# Helical minibinder variants against a plant uL30-like protein

Target sequence: MIPTIKSKLLFIIRIQGKNDMHPKTRKILYNLRLRKVFSGVFVKATEGVIDMLQKVEPYVTYGYPNLKNVKELVYKKGYARIDKKAVPLTDNNIIEQTLGKYGIICIEDIIHEIANVGPHFKEVVLFMGPLMLSKPEDGLLRGRKQPYREGGDAGNREDEINDLISKMN

Starting binder sequence: HIDPADSGEGKRLQRIIARLRAKRDRLYDRFDALMDEGGYEGPDQVAVDALFDKLEVPYAQLMALKAQLAALQ

Here is the predicted structure of the unmutated complex.
């Protein structure tokens, strides 16, 4: 009962915008790197992150991304933050210059490190920025702030996050 | 007396709410600038915490004014 998280890897999507949000809530969303609606981030499912997710639950949905969606997200939406600018991951040289010291030299190494929550997961997800996803046509029509298990859009949707990812990628 | 522009209280509350939201938004703009200036290792956390502390009072005032406005209509 207490631990409901079944994976080491989560993908979190910001789904709610400005609602006169409490400043402490906004600070938590910033610490998760979720400053914009429809941004998405990969995180390691630690107790600290799970605690943060409970506090921001009405504003996010999350779950367990499968390997196919990890690959597709990184290929389609992935970019690097270099000198505070977004640079596409189209050239392995930019990957190797920053992450080569960890043995990560190509986009497939990035995907592997994320999917398996490897020892350099933090460095990889910080090298990438938050992913900017497309607004889904029908995946967020269920009542927004209510928990997913109660018919809403918010909170943990486990493996069903993959259906939403496919619509927003 | 039925004209919303002549009601006074509703329009006054709406103006104060708008001013508080503008003040809040300026603080959030300053916050975003601090975050962008901090680079990879993150911003000056003391400055960030201080800005969030400055938002608590305007937030409480905003919530109270919204409740007063809702009680009118």
């Amino acid at each position: 009962m207490i631990p409901t998280i079944k994976s080491k890897l989560l993908f979190i999507i910001r789904i709610q915008g400005k609602n006169d949000m409490h400043p402490k809530t906004r600070k938590i969303l910033y610490n998760l790197r979720l400053r914009k609606v429809f941004s998405g981030v990969f995180v390691k499912a630690t107790e600290g992150v799970i605690d943060m997710l409970q506090k921001v639950e009405p504003y996010v949905t999350y779950g367990y991304p499968n390997l196919k969606n990890v690959k597709e997200l990184v290929y389609k939406k992935g970019y690097a933050r270099i000198d505070k600018k977004a640079v596409p991951l189209t050239d392995n040289n930019i990957i190797e210059q920053t992450l080569g010291k960890y043995g990560i030299i190509c986009i497939e190494d990035i995907i592997h490190e994320i999917a398996n929550v490897g020892p350099h997961f933090k460095e990889v997800v910080l090298f990438m920025g938050p992913l900017m996803l497309s607004k889904p046509e029908d995946g967020l029509l269920r009542g927004r702030k209510q928990p997913y298990r109660e018919g809403g859009d918010a909170g943990n949707r486990e493996d069903e996050i993959n259906d939403l990812i496919s619509k927003m990628n | 007396h039925i004209d919303p522009a002549d009601s006074g209280e509703g329009k006054r509350l709406q103006r104060i709410i708008a001013r508080l939201r503008a003040k809040r938004d300026r603080l959030y703009d300053r916050f975003d600038a601090l975050m962008d200036e901090g680079g990879y290792e993150g911003p000056d956390q003391v400055a960030v915490d201080a800005l969030f502390d400055k938002l608590e009072v305007p937030y409480a005032q905003l919530m109270a004014l919204k409740a007063q406005l809702a009680a009118l209509q």

The target was the large ribosomal subunit protein uL30-like ferredoxin-like fold domain-containing protein from Mesangiospermae. The site centred on a target helix bearing Pro23, Lys24, Arg26, Lys27, Tyr30 and Asn31. Loop residues Asp20, Met21 and His22 preceded it and Arg35 followed, while Lys84 and Leu126 came from further along the chain. The 73-residue binder met this surface with two helices and the loop between them.

The structures and binding outcomes described here were all computed, and none was measured. Each round was compared with the template, meaning the best design up to that point.

## Round 1: M35Y

With M35Y in binder helix 1, predicted binding was stronger. Binder Met35 had rested against target Tyr30. The tyrosine kept that contact and added a hydrogen bond to target Asn31, although binder Phe52 lost touch with target Arg26. An aromatic ring probably suited the surface around Tyr30 better than a flexible methionine did. The variant became the template.

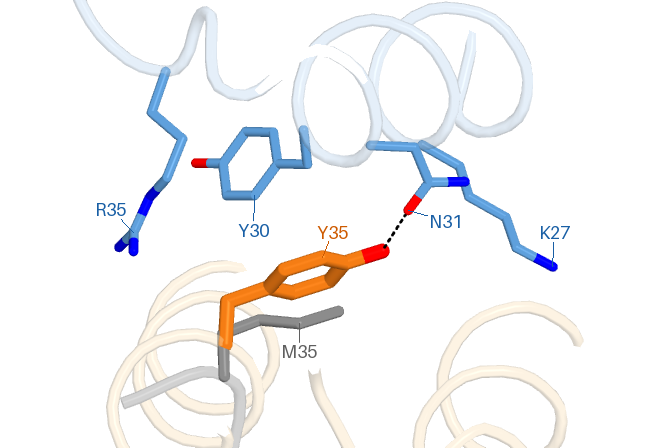
M35Y beside target Lys27, Tyr30, Asn31 and Arg35, with the old side chain gray, the new one orange and target residues blue. These views use one predicted model apiece and draw its polar contacts as dashes; only those that persist from model to model count as bonds in the text.

## Round 2: Y59A

The helix 2 variant Y59A was predicted to bind far worse. Binder Tyr59 had covered target His22 and Pro23, and with alanine there the binder could not be placed reliably. Aromatic rings often stack well against proline, so the change probably removed an anchor. The template kept Tyr59.

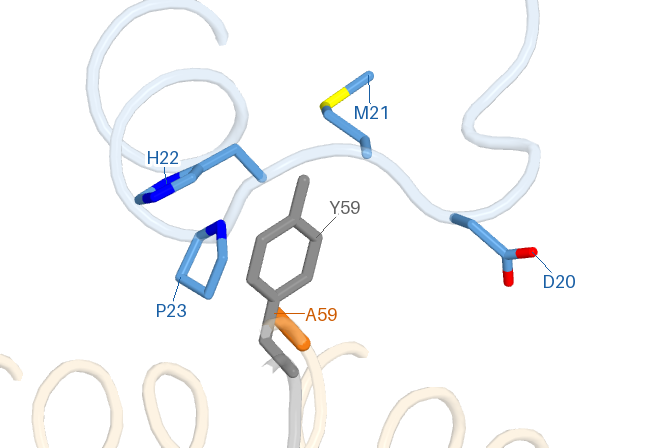
Y59A laid onto the template's pose, with target Asp20, Met21, His22 and Pro23.

## Round 3: L55D

The modelled interaction got stronger with L55D in helix 2. Both leucine and aspartate touched target Pro23, so the contacts differed only elsewhere. Binder Arg24 exchanged its salt bridge with target Asp20 for a hydrogen bond to the backbone of target Met21, and binder Asp32 lost a salt bridge to target Arg26. The new negative charge may have helped orient Arg24 or complemented the basic target helix. Asp55 was carried forward.

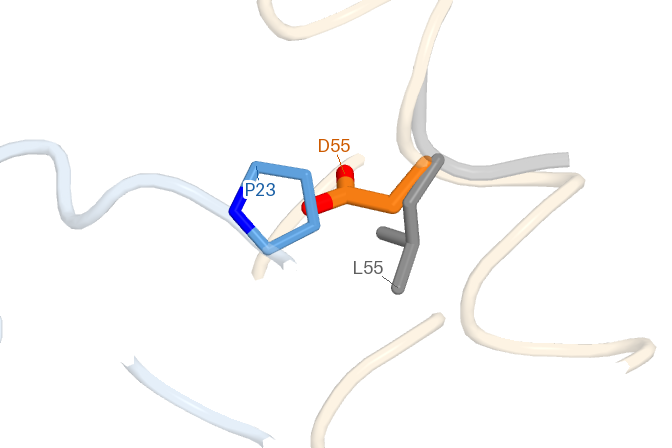
L55D next to target Pro23.

## Round 4: G39H

G39H, in the binder's loop, left predicted binding about the same. Glycine had only grazed target Arg81, and histidine found no lasting partner. The pose shifted: binder Phe52 reached target Tyr30 and binder Glu56 reached target Pro23. Meanwhile binder Phe31 left target Arg26, and binder Tyr35 left target Tyr30 and Asn31. These gains and losses may have cancelled, and the template kept Gly39.

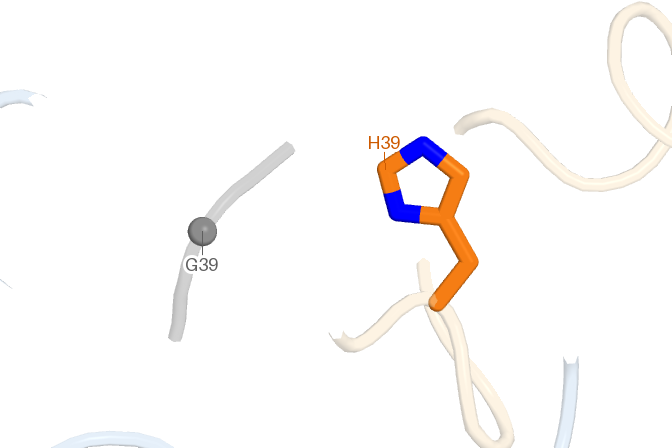
G39H with the old binder laid onto the new pose and no target residue near enough to draw.

## Round 5: D55R

D55R reversed a charge on helix 2, and the variant was expected to be a much weaker binder. Arginine made only marginal contact with target Pro23, where aspartate had sat snugly. Binder Arg24 moved from the target Met21 backbone to target Asn19 and Asp20. The salt bridge from binder Asp25 to target Lys18 disappeared, as did the contact between binder Phe31 and target Arg26. A long, positive side chain was plausibly a poor match for this basic region, and Asp55 stayed.

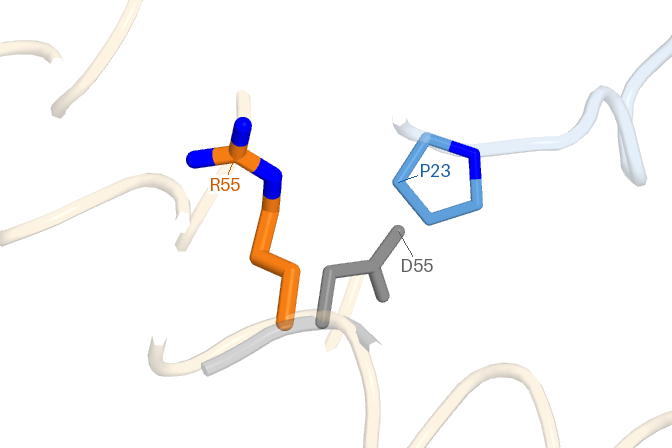
D55R beside target Pro23.

## Round 6: Y40G

The loop variant Y40G was predicted to bind about as well as the template. Binder Tyr40 had lain against target Leu126 and Phe127, whereas glycine merely brushed Leu126. Losing a whole ring at so little cost suggested that this hydrophobic patch contributed little. The change was not kept.

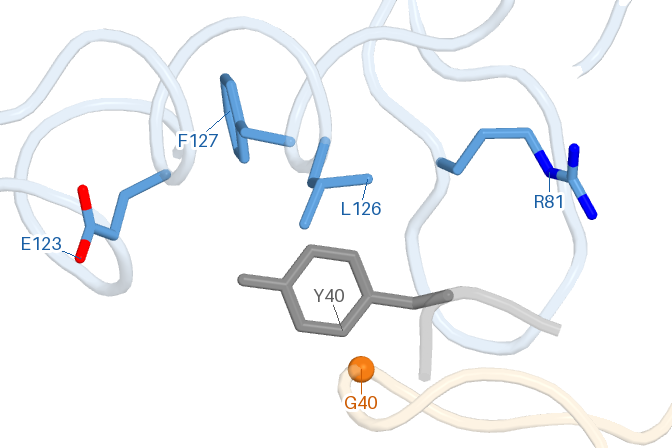
Y40G with target Arg81, Glu123, Leu126 and Phe127.

## Round 7: R24K

Predicted binding was weaker after R24K in helix 1. Binder Arg24 had donated a hydrogen bond to the target Met21 backbone, but lysine held no consistent contact. Binder Asp25 also lost its salt bridge to target Lys18. Since the charge was unchanged, the reach and hydrogen-bonding geometry of arginine probably mattered. The template retained Arg24.

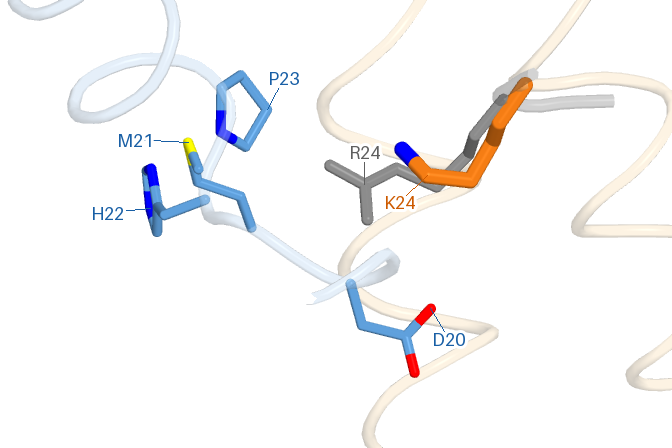
R24K near target Asp20, Met21, His22 and Pro23.

## Round 8: E37L

E37L in helix 1 made little difference to the modelled interaction. Glutamate and leucine each scarcely reached target Lys84, so there seemed to be neither a firm salt bridge to lose nor a hydrophobic contact to gain. The template kept Glu37.

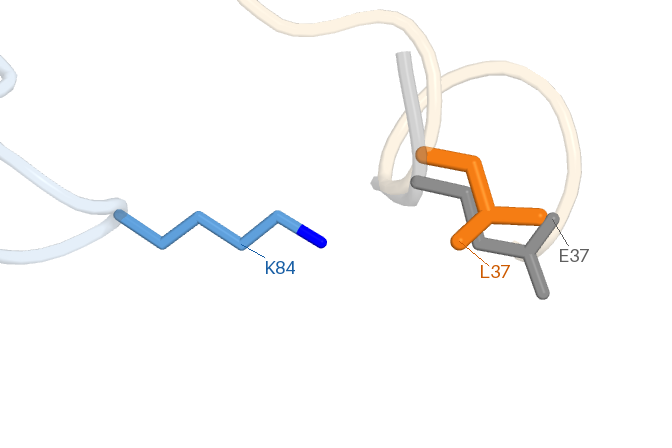
E37L alongside target Lys84.

## Round 9: F52Y/E56F

With F52Y/E56F in helix 2, predicted binding was essentially unchanged. Binder Tyr52 lay against target Pro23, Lys24 and Lys27, just as phenylalanine had. Binder Phe56 covered target His22, Pro23 and Lys24, where glutamate had only skimmed the last two. The contacts did not explain why the extra packing brought no benefit. Neither change was adopted.

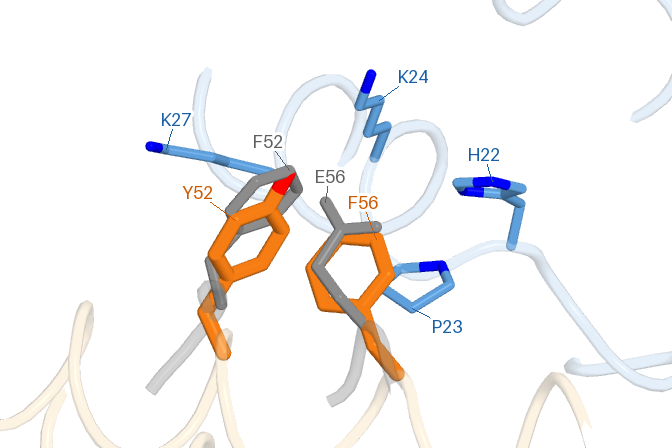
F52Y/E56F with target His22, Pro23, Lys24 and Lys27.

## Round 10: Y35E

The modelled interaction got weaker with Y35E in helix 1. Binder Tyr35 had touched target Tyr30 and Arg35 and hydrogen-bonded to target Asn31. Glutamate kept only Arg35, now with a salt bridge. Binder Asp32 also lost its hold on target Tyr30, and binder Phe31 left target Arg26. An added ion pair apparently could not replace the aromatic packing, and Tyr35 remained.

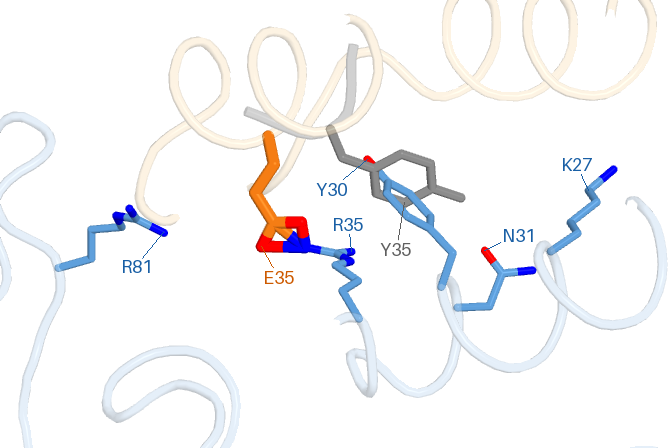
Y35E among target Lys27, Tyr30, Asn31, Arg35 and Arg81.

## Round 11: D49E

The helix 2 variant D49E was expected to bind much like the template. Either acid formed a salt bridge with target Lys27, whose flexible side chain probably accommodated the extra length. The template kept Asp49.

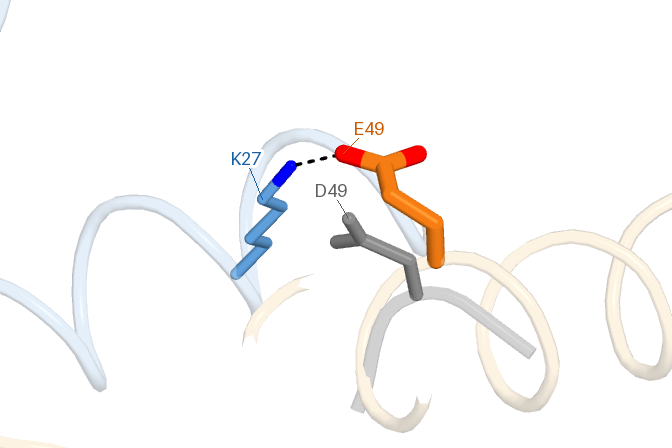
D49E beside target Lys27.

## Round 12: R21E

After R21E in helix 1, the design was predicted to bind worse. Binder Arg21 had formed a salt bridge with target Asp20, while glutamate had no stable target partner. Binder Leu62 also lost contact with Asp20. Replacing attraction with a like charge was the likely cause, and Arg21 was retained.

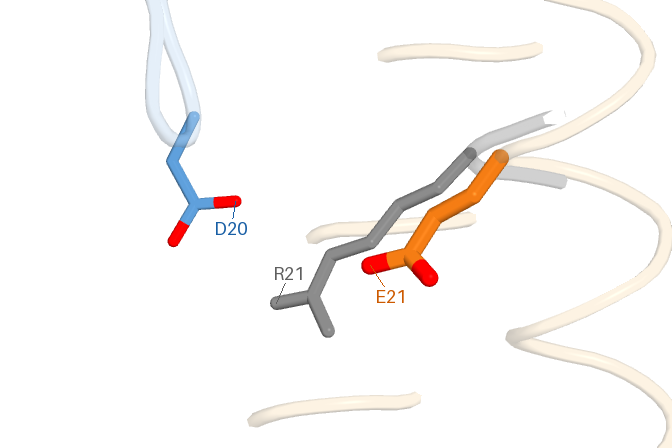
R21E near target Asp20.

## Round 13: Y28W/D32Y

Y28W/D32Y enlarged two helix 1 side chains, and predicted binding was weaker. Binder Trp28 leaned on target Arg26 as tyrosine had. Binder Tyr32 touched target Arg35 and hydrogen-bonded to its backbone, but gave up the aspartate's salt bridge to that residue and its hydrogen bond and packing with target Tyr30.

Elsewhere, binder Arg24 came close to the like-charged target Arg26, and binder Lys66 gained packing with target Asp20. Binder Asp25 and Tyr40 lost target Lys18 and Phe127, respectively. Crowding or poorer charge pairing could have been responsible, but the two changes were not separated. Both were dropped.

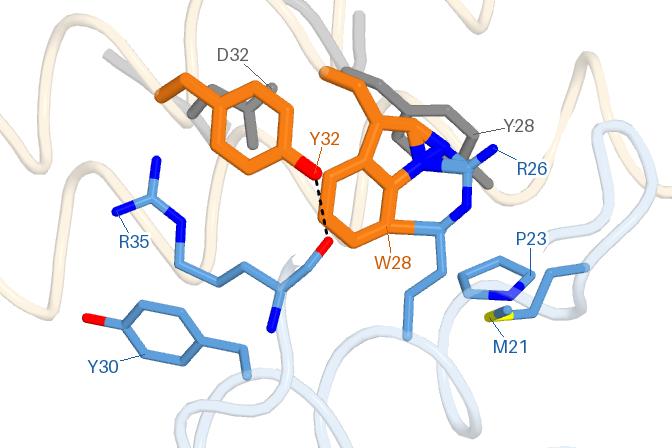
Y28W/D32Y with target Met21, Pro23, Arg26, Tyr30 and Arg35.

## Round 14: Y28A/F31I

Y28A/F31I shrank two helix 1 side chains, and the modelled interaction got far stronger. Both rings had pressed against target Arg26. Binder Ala28 now hardly reached it, and binder Ile31 met target Tyr30 instead. Binder Phe52 also gained Tyr30 and binder Glu56 gained target Pro23, while the hydrogen bond from binder Tyr35 to target Asn31 was lost. Less bulk around Arg26 may have let the helices settle more favorably, though neither change could be credited alone. Both entered the template.

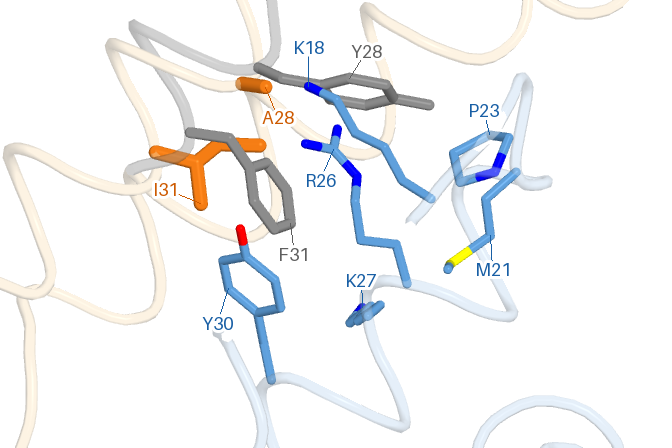
Y28A/F31I with target Lys18, Met21, Pro23, Arg26, Lys27 and Tyr30.

## Round 15: D55L

D55L returned leucine to helix 2, giving a design expected to be a weaker binder. Contact with target Pro23 persisted, but binder Arg24 lost its hydrogen bond to the target Met21 backbone. Binder Tyr40 and Leu62 also parted from target Leu126 and Asp20, respectively. As in round 3, aspartate seemed to support contacts beyond its own, and it stayed in the template.

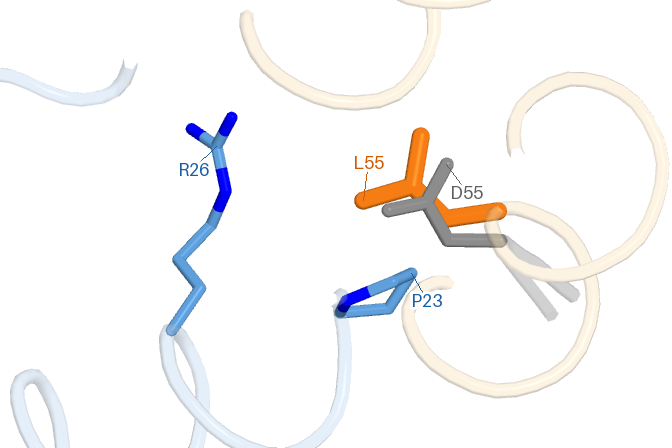
D55L next to target Pro23 and Arg26.

## Round 16: E37F/D55S

The E37F/D55S variant, with one change in each helix, was predicted to bind worse. Binder Phe37 made a backbone hydrogen bond to target Lys84, which glutamate had only grazed, and binder Ser55 still touched target Pro23. However, binder Arg24 switched from target Met21 to target Asn19 and Asp20, and binder Leu62 lost Asp20. The resemblance to other replacements of Asp55 pointed to the missing acid, although Phe37 could also have contributed. Neither change was kept.

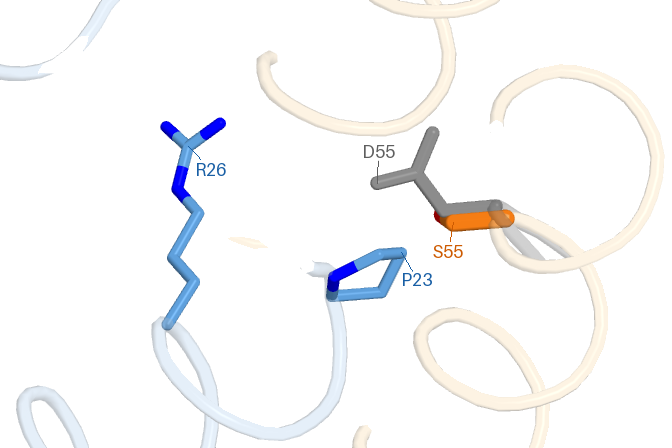
D55S beside target Pro23 and Arg26.

## The best design

The round 14 design ranked highest. It carried Y28A/F31I/M35Y/L55D, had a confidently modelled interface and was predicted to bind far better than the start.

Final binder sequence: HIDPADSGEGKRLQRIIARLRAKRDRLADRIDALYDEGGYEGPDQVAVDALFDKDEVPYAQLMALKAQLAALQ

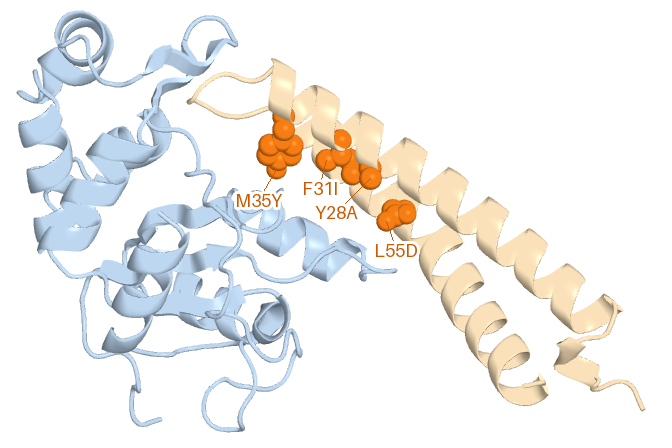
The whole final complex, with the target pale blue, the binder pale orange and side chains that differ from the start as orange spheres.

## What this target wants from a binder

Around target Asp20 to Pro23, the predictions favored a large ring at binder position 59 and arginines at 21 and 24, the first pairing with Asp20 and the second bonding to the target Met21 backbone. They preferred aspartate at binder position 55, the only residue tried there that accompanied this backbone bond. Binder Leu62, Met63 and Lys66 also met Asp20 but were never varied.

Around target Tyr30, the predictions favored tyrosine at binder position 35 and the smaller pair Ala28 and Ile31, with binder Phe52 lying along the target helix. Acids faced the target's positive charges: binder Asp32 and Asp36 paired with target Arg35, and either acid at binder position 49 paired with target Lys27.

The predictions argued against truncating binder Tyr59, reversing the charge at 21 or 55, using lysine at 24 or glutamate at 35, and enlarging 28 and 32 together. The single changes at binder positions 37, 39 and 40, like F52Y/E56F, left predicted binding about where it was.